The target is a MerR family transcriptional regulator from Actinomycetes. Its binding site combines loops rich in phenylalanine and proline with a short helical stretch and neighbouring strands.

Target sequence: MSLSSVTFPGAGSFPFGPDEALFPISAVTELTGIAAHTLRGYERAGLLRPARTDGGMRLYSSNDLAVVRRAAALSGEGVNLAGIRRILALEAEVAALQGQIDALRLKLSGH

The binder is a 77-residue minibinder that meets this site with two helices.

Starting sequence: SYEAEIAEIRRKKRAKKTELRKKMLALIREAEESEDDSDAAAQRTAKKAAALVEEGMAYNRPLDKRKRELQELLRQQ

Predicted complex (target, then binder):
Amino acid sequence: MSLSSVTFPGAGSFPFGPDEALFPISAVTELTGIAAHTLRGYERAGLLRPARTDGGMRLYSSNDLAVVRRAAALSGEGVNLAGIRRILALEAEVAALQGQIDALRLKLSGH
Amino acid sequence: SYEAEIAEIRRKKRAKKTELRKKMLALIREAEESEDDSDAAAQRTAKKAAALVEEGMAYNRPLDKRKRELQELLRQQ
């Protein structure tokens, strides 16, 4: 594992799809250790857009958990919210490009 | 065959995901329908949700390791 990479522990073995909104806010707090008021602040800043139940309860996905952990780590390094938003966007772009590279490599090897 | 074993691993993971999703949705319904909105109730819900996640990760971890090994063996062929 690269020293510069930040990985959500167990994310690769996570049992739910990345966009399945299944976690109420109390479960997110339990799973990440990040306070509910911080999670709401990330939502107001546009870093998160949790789904809602019919009764209005926020539900978060495993992707949301990864965003929360990464945002908290960057905040701990002194990055402000605008910087955090830009870094997260760039990291998502890198991940997408790496995925495209991997797909092309499989096509070439399965030729 | 290695491909058949990979396919069986995927089937097992899908079945476990379906089981855990049903339990998680039931937990959400119980929490939403409960008139008990105390911190203790929220904490019980949170611990149950975390336990379901850990159950899934523990189930998937050895399967994912084996799948990676099988994929490498296929590349060596």
């Amino acid at each position: 594992m690269s020293l510069s990479s930040v990985t959500f522990p167990g994310a690769g073995s996570f049992p739910f799809g990345p966009d399945e909104a299944l976690f109420p806010i109390s479960a997110v707090t339990e799973l990440t250790g990040i306070a509910a008021h911080t999670l709401r602040g990330y939502e107001r800043a546009g870093l998160l857009r949790p789904a809602r139940t019919d009764g209005g309860m926020r539900l978060y996905s495993s992707n949301d958990l990864a965003v929360v952990r990464r945002a908290a780590a960057l905040s701990g390094e002194g990055v402000n919210l605008a910087g955090i938003r830009r870094i997260l966007a760039l990291e998502a772009e890198v991940a997408a490009l790496q995925g495209q590279i991997d797909a092309l490599r499989l096509k070439l090897s399965g030729h | 065959s290695y491909e058949a074993e990979i396919a069986e691993i995927r089937r097992k993971k899908r079945a476990k995901k379906t089981e855990l999703r049903k339990k998680m949705l039931a937990l959400i319904r119980e929490a939403e329908e409960s008139e008990d909105d105390s911190d203790a109730a929220a904490q019980r819900t949170a611990k149950k949700a975390a336990a379901l996640v850990e159950e899934g990760m523990a189930y998937n971890r050895p399967l994912d390791k084996r799948k990676r090994e099988l994929q490498e063996l296929l590349r060596q062929q």

All structures and outcomes here are a model's predictions, plausible but untested by experiment. Each mutant is built on the template, the best design so far, and its substitutions are carried forward only if it ranks higher.

## Mutant 1

Q: If we introduce K17R and A50V, should we expect the binder to improve?

A: Yes, improvement is expected. On helix 1, K17 forms a salt bridge with target E20, whereas arginine lies against target P15 and F16. On helix 2, valine keeps alanine's contact with target L31 and also reaches E30, plausibly filling spare room. Either substitution could be responsible, and both enter the template.

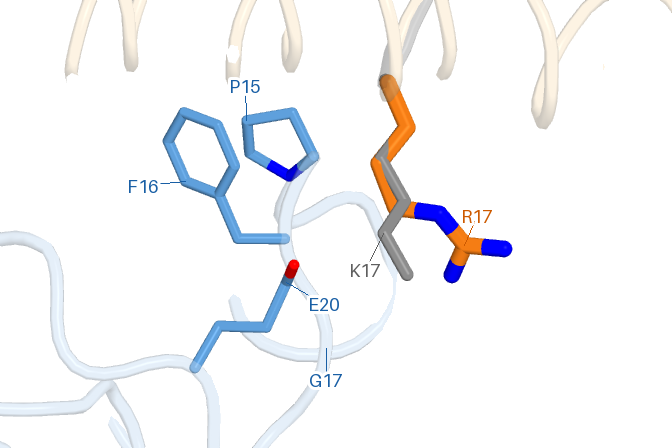
K17R is shown with target P15, F16 and E20, with the old side chain gray, the new one orange and the target's residues blue. In every panel, a dashed line is a polar contact in that particular model; the discussion ignores those that don't recur across predictions.

## Mutant 2

Q: How does A46N alter the interaction with the target?

A: The predicted interaction is greatly diminished. A46, on helix 2, rests against target S26. Asparagine adds a hydrogen bond to that serine, but the bonds from the binder's A42 backbone to target S26 and from binder Q43 to target E30 disappear. The larger side chain probably disturbs a close fit.

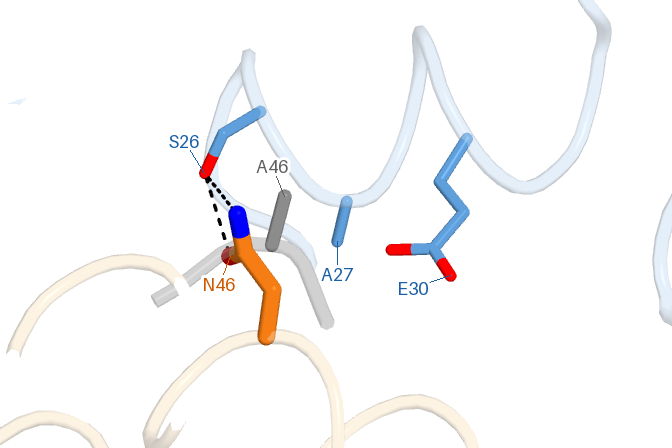
A46N is shown with target S26, A27 and E30.

## Mutant 3

Q: In what direction, if any, would A49M move binding?

A: Upward, by prediction. A49, on helix 2, only grazes target A27, while methionine settles against both P24 and A27 of the target. Binder A46 and K47 gain contacts too. A flexible nonpolar chain seems to cover surface that alanine leaves open, and A49M joins the template.

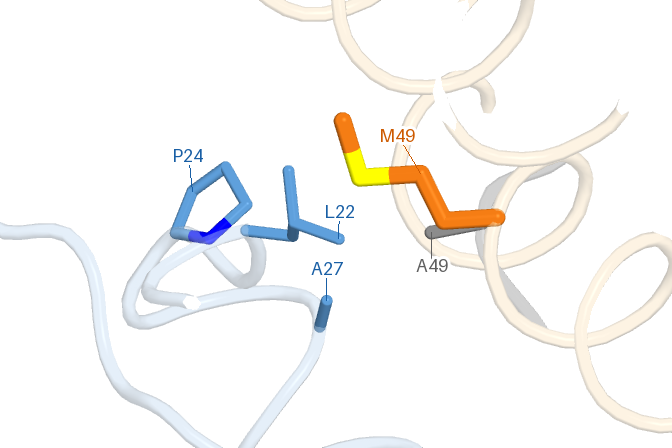
A49M is shown with target L22, P24 and A27.

## Mutant 4

Q: Weaker or stronger: the binder with L20F and D64N?

A: Much weaker, the model predicts. On helix 1, phenylalanine keeps leucine's contacts with target P15 and F16 and adds L22, but binder M24 loses target F16. On helix 2, asparagine gives up aspartate's hydrogen bond to target S13, and binder N60 loses its bond to that residue's backbone. Crowding, lost polar anchoring or both may be responsible.

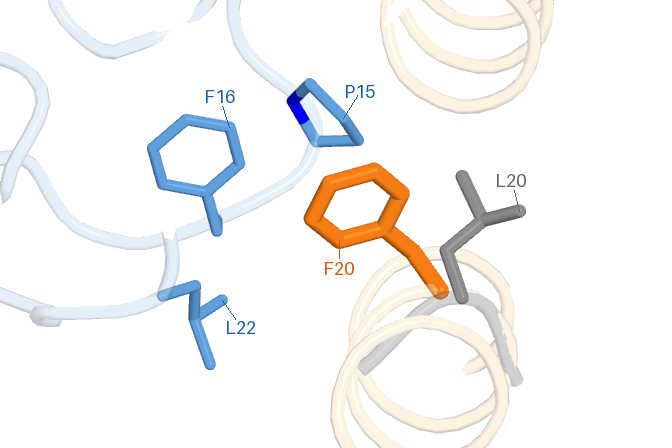
L20F is shown with target P15, F16 and L22.

## Mutant 5

Q: Should we expect L25F with V53I to improve the binder?

A: No, expect a decline. On helix 1, phenylalanine touches target L22 just as leucine does. On helix 2, isoleucine keeps valine's contacts with target F14 and F23 and adds L31. Binder R21 and M57 both change partners, suggesting that the added bulk displaces neighbours.

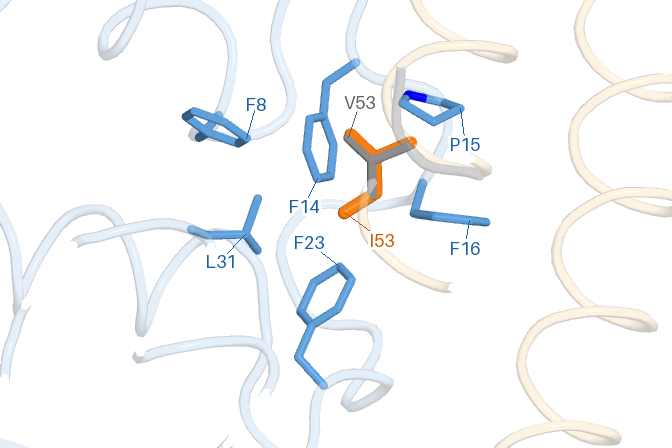
V53I is shown with target F14, F23 and L31.

## Mutant 6

Q: What does A46M do to the interaction?

A: The modelled interaction is diminished. Methionine adds target E30 to alanine's contacts with target S26 and A27, yet the binder's A42 backbone loses its hydrogen bond to target S26. Polar and nonpolar replacements both break this bond, so size is the likely problem.

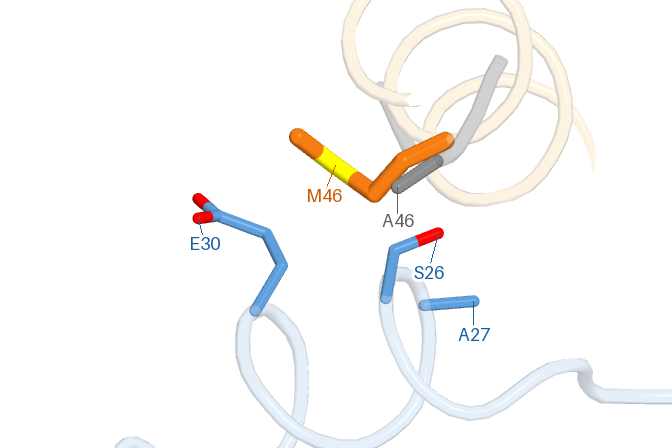
A46M is shown with target S26, A27 and E30.

## Mutant 7

Q: Which way, if any, would A26R move binding?

A: Predicted binding stays about where it is. Neither alanine nor arginine at this helix 1 position makes lasting contact with the target, so the new charge presumably has nothing to act on. The template keeps alanine.

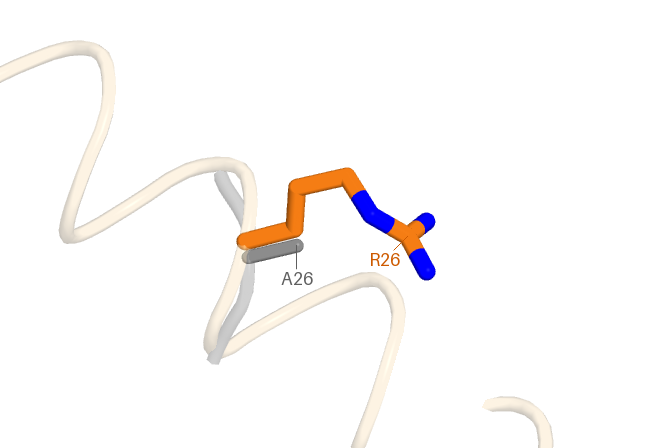
A26R is shown with no target residue close enough to draw.

## Mutant 8

Q: Weaker or stronger: the binder with R17V?

A: Neither, by prediction. In this template arginine leans on target F16. Valine touches target P15 as well, while binder R21 loses target L22. Position 17 apparently does not need a positive charge, though the template retains arginine.

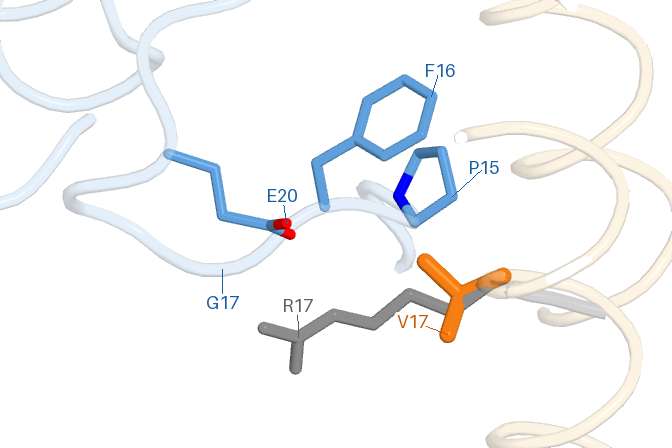
R17V is shown with target P15, F16 and E20.

## Mutant 9

Q: If we introduce I28A and E54Q, should the binder improve?

A: No, a decline is expected. I28, on helix 1, nestles against target L22 and L59, whereas alanine only skims target M57 and L59. Position 54, on helix 2, goes from no lasting contact to brushing target V6. Lost hydrophobic packing is the likelier cause, although neither substitution is tested alone.

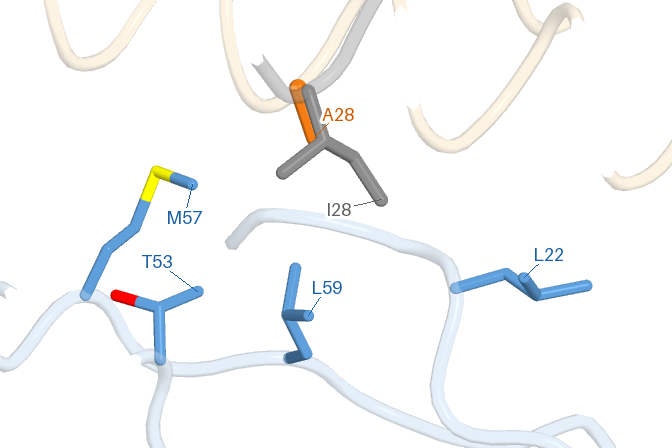
I28A is shown with target L22, T53, M57 and L59.

## Mutant 10

Q: How do V50Q and G56R alter the interaction?

A: The predicted interaction is greatly diminished. In the template, V50 sits against target E30 and L31, and G56, also on helix 2, lightly meets target S13 and P15. The mutant cannot be placed reliably on the target, so its contacts offer no explanation. A polar group beside leucine, or a long chain replacing glycine, could each disrupt the fit.

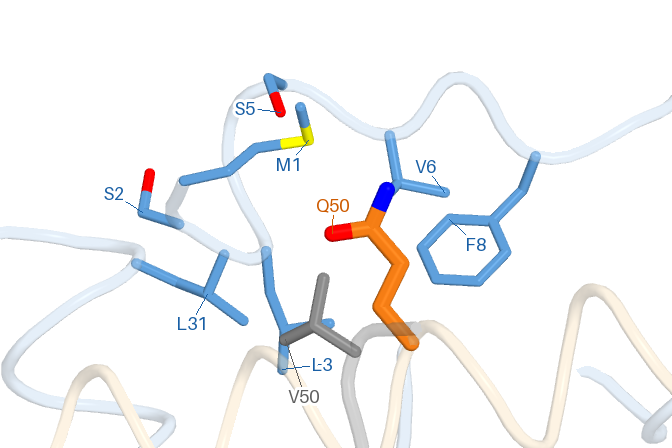
V50Q is shown in an uncertain placement with target V6, F8 and L31.

## Mutant 11

Q: In what direction, if any, would L20F and M49F move binding?

A: Sharply downward, the model predicts. Each ring keeps its predecessor's partners: target P15 and F16 for position 20, target P24 and A27 for position 49. Contacts shift elsewhere, and the binder's A42 backbone loses its bond to target S26. Rigid rings may fit poorly here, but their separate effects are unknown.

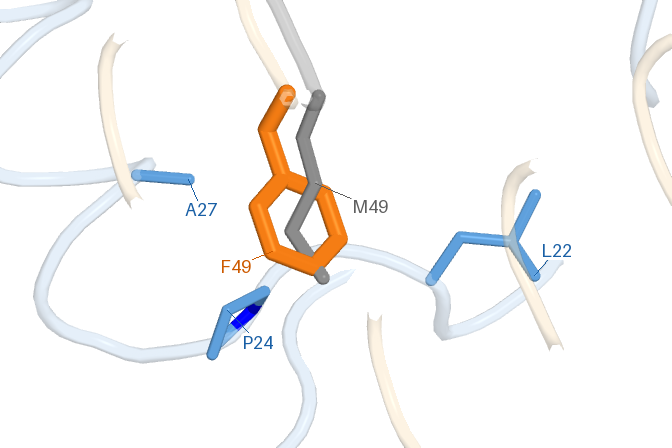
M49F is shown with target L22, P24 and A27.

## Mutant 12

Q: Weaker or stronger: the binder with E54P?

A: Weaker binding is expected. Neither residue steadily touches the target, yet binder A42, A46 and M57 all lose contacts. Proline lacks the backbone hydrogen used in helical bonding, so it probably distorts helix 2.

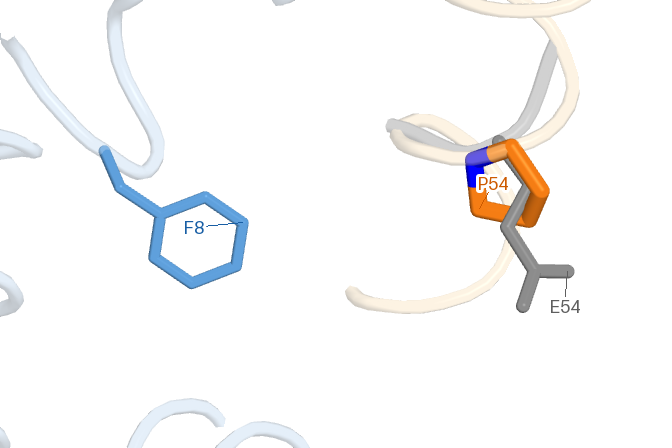
E54P is shown with target F8.

## Mutant 13

Q: Should we expect R17K with M24G to improve the binder?

A: No, expect a large decline. Lysine touches target F16 as arginine does. M24, on helix 1, spans target F16, L22 and F23, while glycine scarcely reaches L22. Glycine likely leaves a hydrophobic gap and loosens the helix, though a contribution from R17K cannot be excluded.

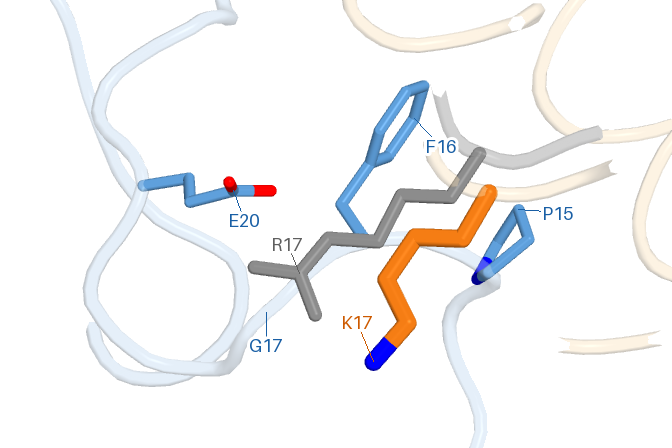
R17K is shown with target P15, F16 and E20.

## Mutant 14

Q: What do R17Q and I28M do to the interaction?

A: The computed interaction is diminished. Glutamine preserves the contact with target F16, and methionine those with target L22 and L59. However, binder E32 loses its hydrogen bond to target T53 and its packing against target T53 and M57. Position 28 lies one helical turn from E32, making I28M the more plausible, though unproven, cause.

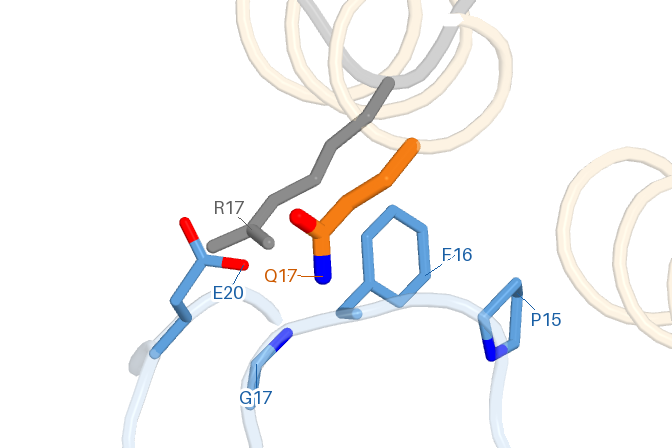
R17Q is shown with target P15, F16 and E20.

## Mutant 15

Q: Which way, if any, would the binder's M57F move binding?

A: Predicted binding holds roughly steady. On helix 2, phenylalanine keeps methionine's contact with target F14 and adds P15, but binder N60 loses its hydrogen bond and packing with target S13. Gain and loss may cancel, and the template keeps methionine.

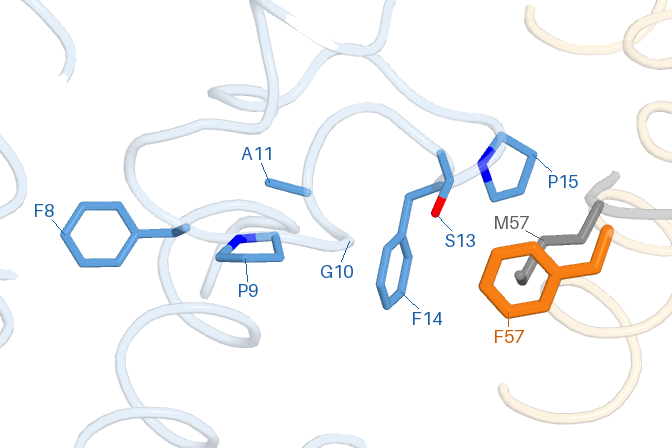
M57F is shown with target S13, F14 and P15.

## Mutant 16

Q: Weaker or stronger: the binder with V50M?

A: Weaker, by prediction. Methionine meets target E30 and L31 as valine does, but binder K47, M49 and M57 lose target E30, A27 and F14, respectively. The longer chain may nudge helix 2 out of place.

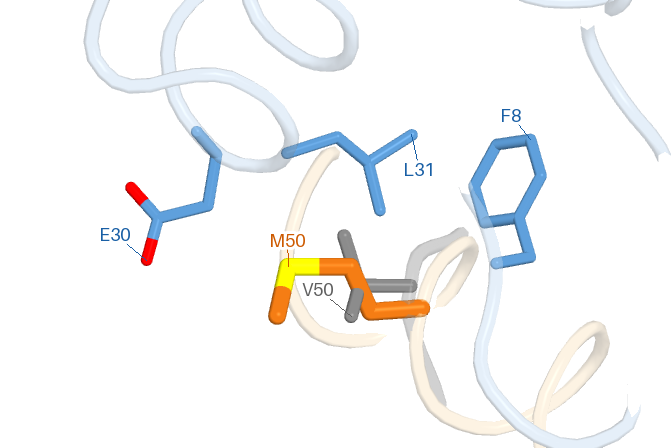
V50M is shown with target F8, E30 and L31.

## What the predictions favor

The best design is mutant 3, carrying K17R, A49M and A50V. It ranks far above the start, and its interface is predicted with confidence.

Final sequence: SYEAEIAEIRRKKRAKRTELRKKMLALIREAEESEDDSDAAAQRTAKKMVALVEEGMAYNRPLDKRKRELQELLRQQ

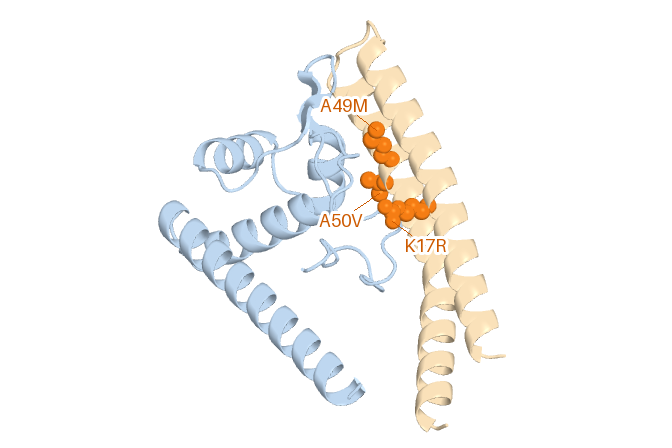
The final complex shows the target in pale blue and the binder in pale orange, with K17R, A49M and A50V as orange spheres.

The predictions favor a nonpolar core of closely matched sizes. On helix 1, binder L20, M24, L25 and I28 cover target P15, F16, L22, F23 and L59. On helix 2, binder V53 and M57 meet target F14, while the surface from target P24 to L31 appears to suit tiny alanine at 46, flexible methionine at 49 and compact valine at 50.

Around this core, they favor keeping polar links: binder R21 to target E20, E32 to target T53, the A42 backbone to target S26, Q43 to target E30, and N60 and D64 to target S13. Binder positions 17, 26 and 57 tolerate the single substitutions tried.

They disfavor enlarging binder A46, lengthening V50 and placing proline within helix 2. Paired substitutions also suggest, less firmly, avoiding smaller residues at 24 and 28 and aromatic rings at 20 and 49.